# Substitutions in a minibinder against a cyclic nucleotide-binding domain protein

The target is a cyclic nucleotide-binding domain protein from Bacteroidota.

Target sequence: MLQDHFAKHITGEAEQIEALCNLFTPLKIKKKDYLLRQGEVCRFEAYITKGLLRTYHIDRNGNEQVLFFGAEDWWVTDFDSFMNQAPSRLYIQALEDSDLLVITPEDKCYAFEHIPITERLFRLMTLRTHIALQRRMIDALSKTAEERYLDFFTQYPHIARRLTNIQIAAYLGVTHEFVSKIRRKLVN

Starting binder: GPTIVVREVTRPSSDGDDTYIEVYVDGEKVWEQPYDPDDPDYDPDYVQYVQDGEPRVVRTADVEYIR

Predicted structure:
Amino acid sequence: MLQDHFAKHITGEAEQIEALCNLFTPLKIKKKDYLLRQGEVCRFEAYITKGLLRTYHIDRNGNEQVLFFGAEDWWVTDFDSFMNQAPSRLYIQALEDSDLLVITPEDKCYAFEHIPITERLFRLMTLRTHIALQRRMIDALSKTAEERYLDFFTQYPHIARRLTNIQIAAYLGVTHEFVSKIRRKLVN
Amino acid sequence: GPTIVVREVTRPSSDGDDTYIEVYVDGEKVWEQPYDPDDPDYDPDYVQYVQDGEPRVVRTADVEYIR
């Protein structure tokens, strides 16, 4: 899985890819357990081999604001906390039993110093994540809540079928009343 | 029109059993999703699902619902 993920971007570097993969440590996390809590320093960048996680922030009113759902072949981390080794403002929680491959800041530094393809691969991973954030921000600025709701089910049905409706509403930043309104429209 | 059947099913998980709904249209399963009937935002009057890339909603009263 991780080897194949890296191989998508680099041809003919099997030994370097293996060396980089060997710096990752398996981590299993149970459904509902936290990989990261607000105030902790993030010591990992994690590749998801199996499972589903959410990354979220708790606002002033105690409401959970979901930034991402991450599933297989995706990365989960707090880049700000990881890069700066500063307390996170985020929670990362498993929504399913999950299998991760994690790298520490020290091992990532070692990889950058000794494994030449490392910079290319992590640049591409970060770019993929940045594009996802940019798309989410554009949608938030340019689509109605109704459009975002319908588009989520149309574009990501394979994720939606793994989430409860309350988790989807938290991601979209919509209320129960709004969801009920949309459902009444769609039933006819 | 199509025959819609909704089933509540339980599946084992690491913290006990999890509950899902399954949605069948003319005998074919088209959707499934975890649910929690104790969730205060759960709306038992509606079932939403995706079929052929399209979000759809039906009233619970209009389908065969198997608990």
């Amino acid at each position: 899985m991780l080897q194949d993920h890296f191989a998508k971007h680099i041809t003919g570097e099997a030994e370097q890819i293996e060396a980089l993969c060997n710096l990752f440590t398996p981590l299993k996390i149970k459904k509902k357990d936290y990989l990261l809590r607000q105030g902790e320093v993030c010591r990992f960048e994690a590749y998801i081999t199996k499972g589903l996680l959410r990354t979220y922030h708790i606002d002033r009113n105690g409401n959970e604001q979901v930034l991402f759902f991450g599933a297989e072949d995706w990365w989960v981390t707090d880049f700000d906390s990881f890069m700066n080794q500063a307390p996170s403002r985020l929670y990362i929680q498993a929504l399913e039993d999950s299998d991760l491959l994690v790298i520490t800041p020290e091992d990532k530094c070692y990889a950058f110093e000794h494994i030449p393809i490392t910079e290319r691969l992590f640049r591409l991973m970060t770019l993929r994540t940045h594009i996802a954030l940019q798309r989410r921000m554009i949608d938030a600025l340019s689509k109605t809540a109704e459009e975002r709701y319908l588009d989520f089910f149309t574009q990501y049905p394979h994720i939606a079928r793994r989430l409860t409706n309350i988790q989807i509403a938290a991601y979209l930043g919509v209320t129960h009343e709004f969801v009920s309104k949309i459902r009444r429209k769609l039933v006819n | 029109g199509p025959t819609i059947v909704v089933r509540e099913v339980t599946r084992p998980s690491s913290d006990g059993d999890d509950t899902y709904i399954e949605v069948y249209v003319d005998g074919e399963k088209v959707w499934e999703q975890p649910y929690d009937p104790d969730d205060p935002d759960y709306d038992p009057d509606y079932v939403q699902y995706v079929q052929d890339g399209e979000p759809r909603v039906v009233r619970t009263a209009d389908v065969e619902y198997i608990r």

The structures and binding effects described here, however plausible, are computed predictions and have not been measured.

## Round 1

Binder Q33 rests against target R161 and hydrogen-bonds to N165 and the L163 backbone, while binder R59 touches target V187. What does Q33S/R59I do?

Computed binding goes down sharply, and the starting design remains the baseline. The variant cannot be reliably placed on the target. Serine may be too short for glutamine's hydrogen bonds, but either substitution could be responsible.

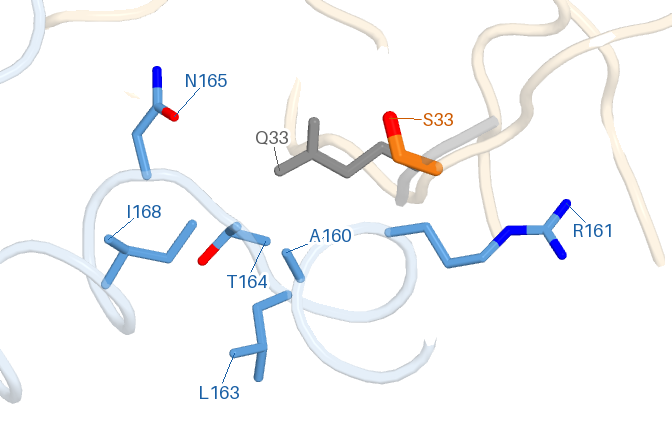
Q33S near target R161, L163 and N165, with the old side chain gray, the new one orange and target residues blue. Each close-up shows one of several predicted models, with close polar atoms joined by dashes; a bond that most other predictions lack is treated as absent in the text.

## Round 2

On binder strand 3, W31 lies against target F153, P157, A160 and R161. How does W31E fare?

The predicted effect is strongly negative, and no dependable bound arrangement emerges. A small, charged side chain probably cannot replace the broad indole ring on this mostly nonpolar patch, even with an arginine nearby.

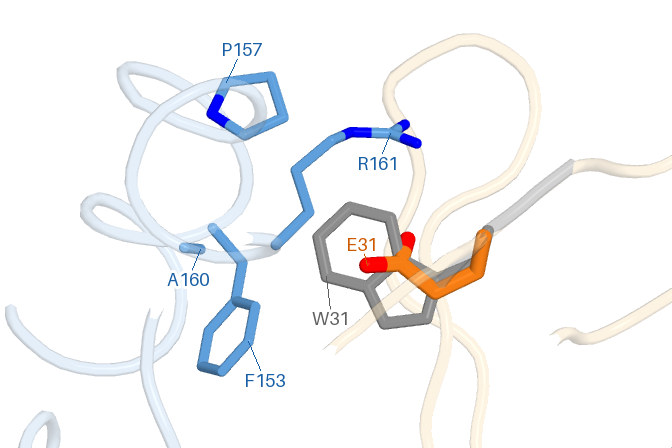
W31E, laid onto the earlier design's pose, beside target F153, P157, A160 and R161.

## Round 3

Binder loop residue P44 makes no consistent contact with the target. What follows from P44E?

Predicted affinity rises, and P44E enters the baseline. The glutamate has no stable partner either, so contacts do not explain the gain. A freer loop or attraction to the target's basic residues might contribute.

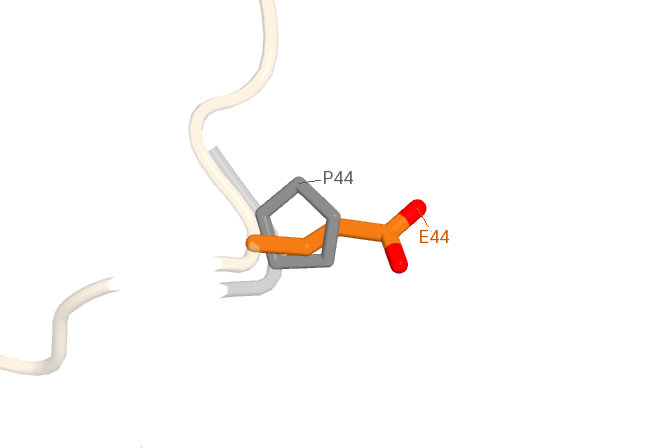
P44E, with no target residue close enough to be drawn.

## Round 4

P55, on binder strand 5, meets target L150, F153 and T154. What is the effect of P55V?

Computed binding goes up, so P55V is carried forward. Valine still touches target L150 and F153, though not T154. Nearby contacts shift, and binder Q48 loses a hydrogen bond to target N165. The benefit may come from valine suiting a strand better than proline does.

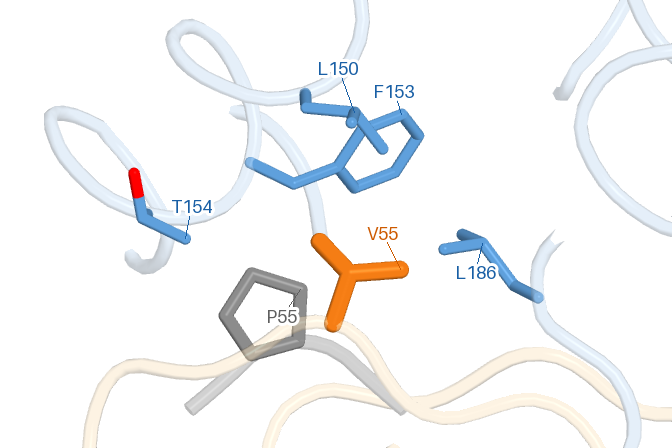
P55V with target L150, F153, T154 and L186.

## Round 5

Further along that strand, binder V57 nestles among target R183, L186 and V187. How does V57L compare?

Predicted affinity falls, and valine stays. Leucine reaches the same residues, but binder Y46 loses contact with target R183. The longer side chain may disturb the neighboring packing.

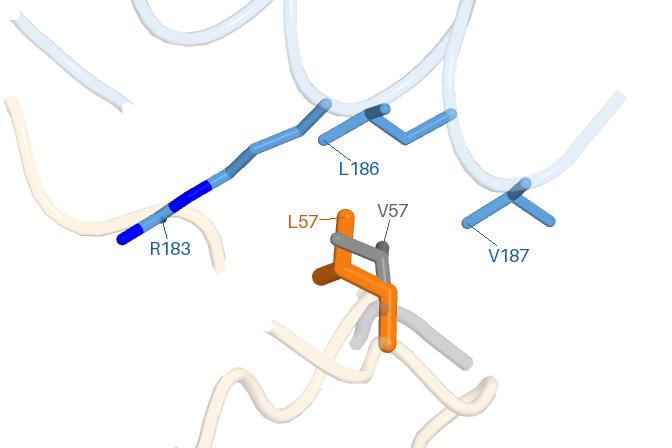
V57L among target R183, L186 and V187.

## Round 6

Q48, on binder strand 4, both touches and hydrogen-bonds to target Y149 and R183. What happens with Q48L?

Computed binding is about the same, and the baseline keeps glutamine. Leucine gives up the hydrogen bonds and lies against target Y149, F153 and R183. Nonpolar contact plausibly compensates for the polar interactions lost.

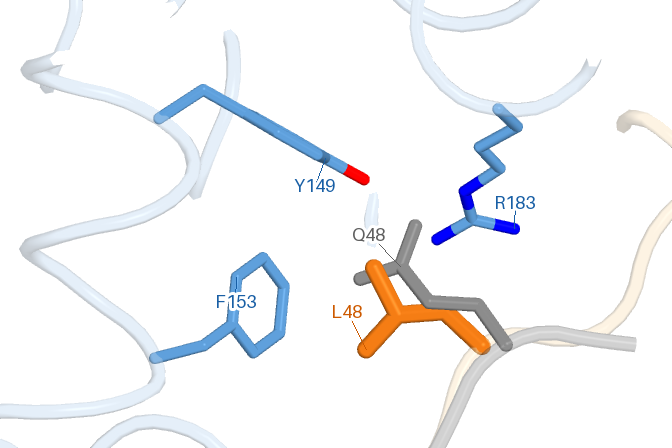
Q48L beside target Y149, F153 and R183.

## Round 7

Binder W31 still covers target F153, P157, A160 and R161. What if the substitution is aromatic, W31F?

The predicted effect is negative, so tryptophan remains. Phenylalanine touches only target R161, which also loses contact with binder Q33. Together with W31E, this suggests that the patch needs a nonpolar surface as wide as tryptophan's.

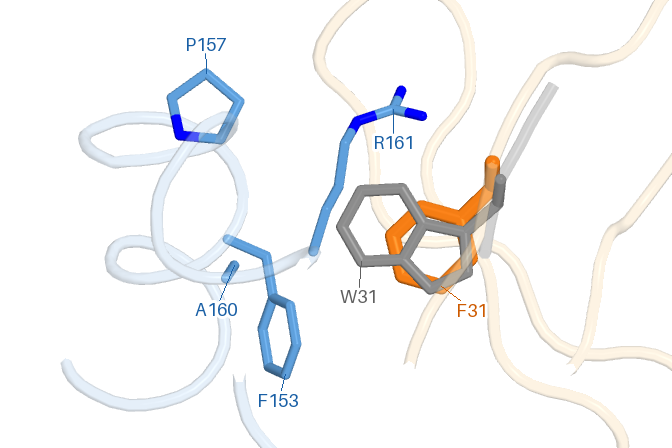
W31F with target F153, P157, A160 and R161.

## Round 8

In a binder loop, D39 leans on target I166. What does removing its charge with D39N do?

Predicted affinity holds steady, and the baseline is unchanged. Asparagine keeps the contact, and binder D43 now touches target S180. The charge at position 39 seems to matter little.

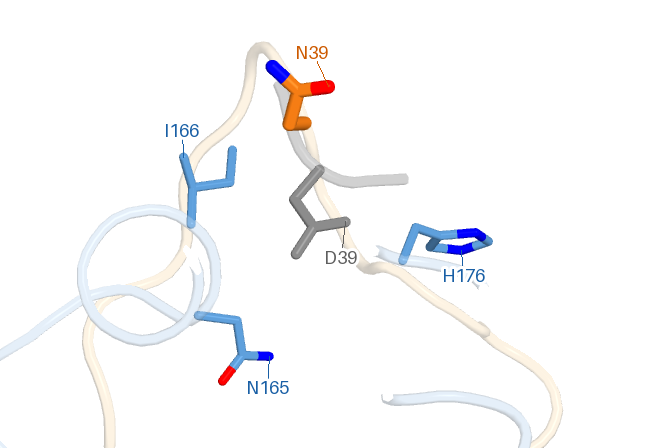
D39N near target N165, I166 and H176.

## Round 9

E32, on binder strand 3, only grazes target R161. How does E32L turn out?

Computed binding goes down, and the substitution is dropped. Leucine's contact is just as marginal, so the contacts offer no explanation. Glutamate might provide longer-range attraction to the arginine, or better suit an exposed position.

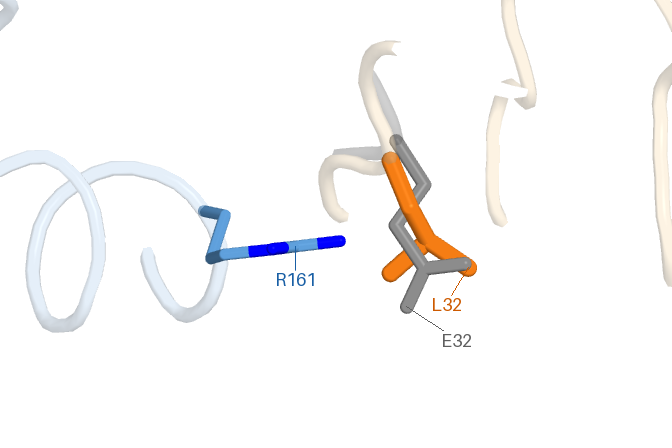
E32L next to target R161.

## Round 10

Binder D39 still sits against target I166. What comes of the nonpolar substitution D39V?

The predicted effect is neutral, and aspartate stays. Valine keeps the contact, while shifts elsewhere include a new salt bridge from binder D43 to target R183. As with D39N, the position appears tolerant of different chemistries.

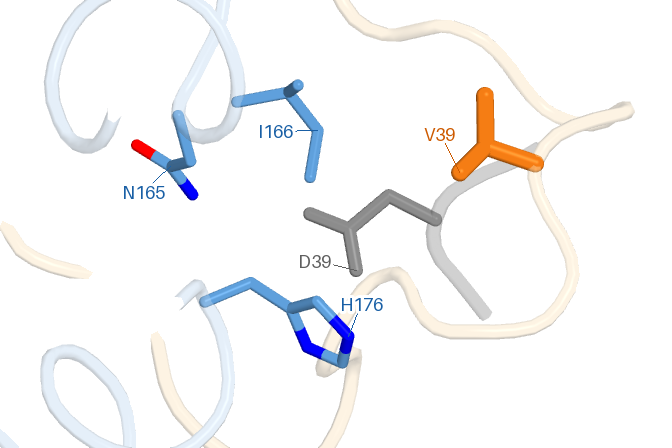
D39V near target N165, I166 and H176.

## Round 11

Binder Q33 touches target R161 and hydrogen-bonds to L163 and N165, and binder R59, on strand 5, meets target V187. What about Q33A/R59K?

Predicted affinity falls, and neither substitution is kept. Lysine preserves the contact with target V187, but alanine loses the hydrogen bonds and merely brushes target R161 and L163. That points toward position 33, although neither substitution is tested alone.

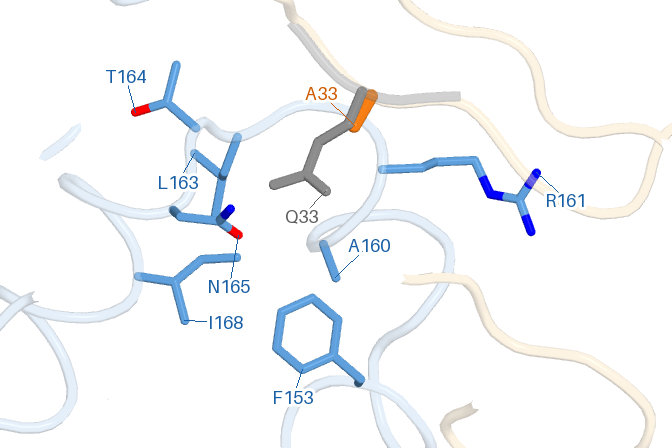
Q33A with nearby target residues, including R161, L163 and N165.

## Round 12

Binder loop residue D36 is only just within reach of target T164 and I166. What does D36T do?

Computed binding hardly moves, so the baseline stands. Threonine skims target T164 alone, and binder Q48 regains its hydrogen bond to target N165. Position 36 is probably too peripheral to matter much.

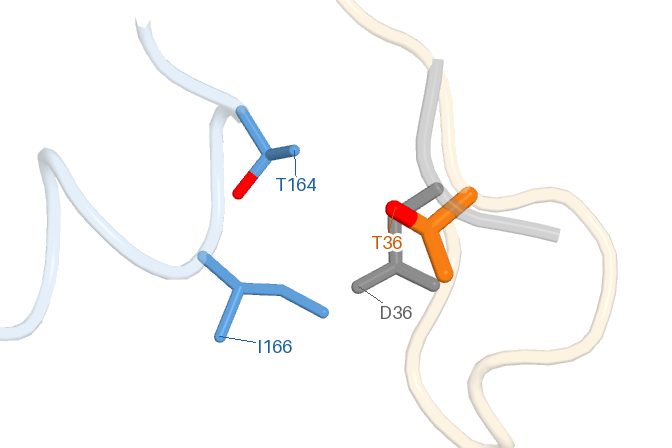
D36T beside target T164 and I166.

## Round 13

On binder strand 5, V58 makes glancing contact with target V187. How does V58I fare?

Predicted affinity stays level, and valine is retained. Isoleucine finds no lasting target contact, although binder D43 gains a salt bridge to target R183. Strand side chains alternate faces, so position 58 likely points away from the surface its neighbors touch.

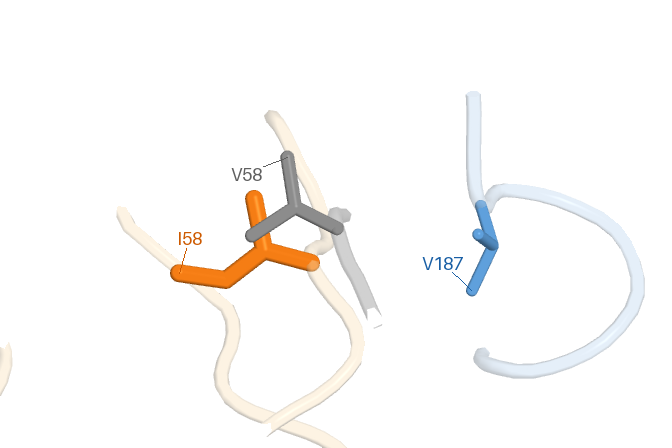
V58I near target V187.

## Round 14

P34, on binder strand 3, rests on target R162 and L163, while binder loop residue D45 has no regular target partner. What results from P34L/D45P?

The predicted effect is positive, and both substitutions join the baseline. Binder L34 touches target R162, L163 and T164 and forms a backbone-to-backbone hydrogen bond with target R161. Binder P45 still has no consistent contact.

Unlike proline, leucine has a backbone NH, which may let the strand pair with the target's backbone. Proline at 45 could also stiffen its loop, so the gain cannot be assigned to either alone.

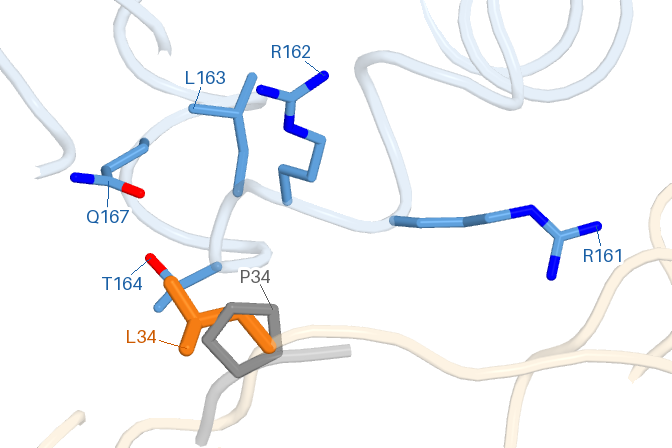
P34L alongside target R161, R162, L163 and T164.

## Round 15

Binder loop residue D41 now sits at the fringe of target N165, H176 and R183. What does lengthening it with D41E do?

Computed binding is essentially unchanged, and the baseline keeps aspartate. Glutamate only grazes target H176, which gains a hydrogen bond to the backbone of binder Y42. The extra reach apparently finds no firm partner.

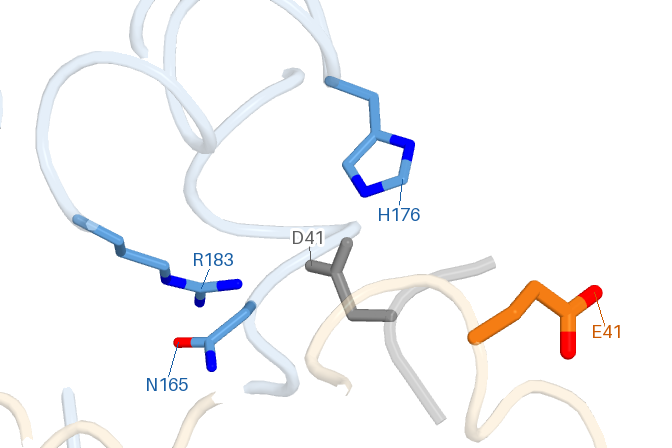
D41E near target N165, H176 and R183.

## Round 16

Binder V58 still scarcely reaches target V187. What happens with V58R?

The predicted effect is negligible, and the substitution is not adopted. Arginine touches target N188, which also forms a backbone-to-backbone hydrogen bond with binder V57. These contacts involve the target's last residue, which may be too mobile to add much.

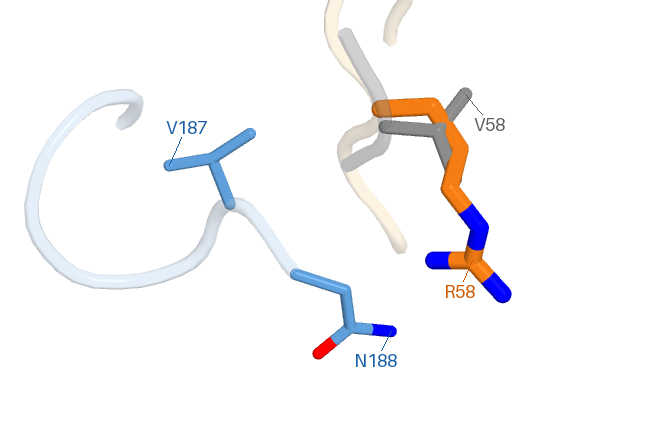
V58R beside target V187 and N188.

## The resulting design

The best design carries P34L/P44E/D45P/P55V, and its predicted affinity is far above that of the start. In its model, binder E44 hydrogen-bonds to target S180, a contact not seen when that substitution first appears.

Final binder: GPTIVVREVTRPSSDGDDTYIEVYVDGEKVWEQLYDPDDPDYDEPYVQYVQDGEVRVVRTADVEYIR

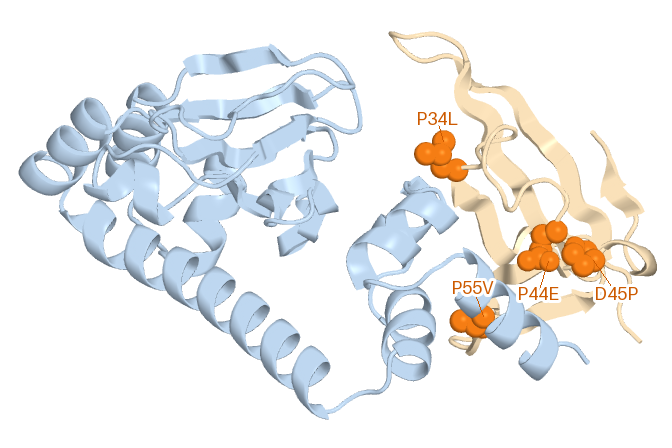
The whole final complex, with the target pale blue, the binder pale orange and side chains that differ from the start as orange spheres.

## What this target wants

The predictions favor tryptophan at binder position 31, covering target F153, P157, A160 and R161. They also appear to favor glutamine at 33, hydrogen-bonding to target L163 and N165, and leucine at 34, with its backbone bonded to target R161, though both inferences rest on paired substitutions. Valine is preferred at 55 and 57, against the target's helices, and glutamate over proline at 44.

The modelled interface also draws on binder Y46 against target R183, R184 and V187, and on the acidic binder residues D15 and D18 near target K31 and K32. Binder position 48 accepts glutamine or leucine, and the substitutions tried at 36, 39, 41 and 58 make little predicted difference.

The predictions argue against shrinking or charging binder W31, shortening Q33 while changing R59, and placing leucine at 32 or 57.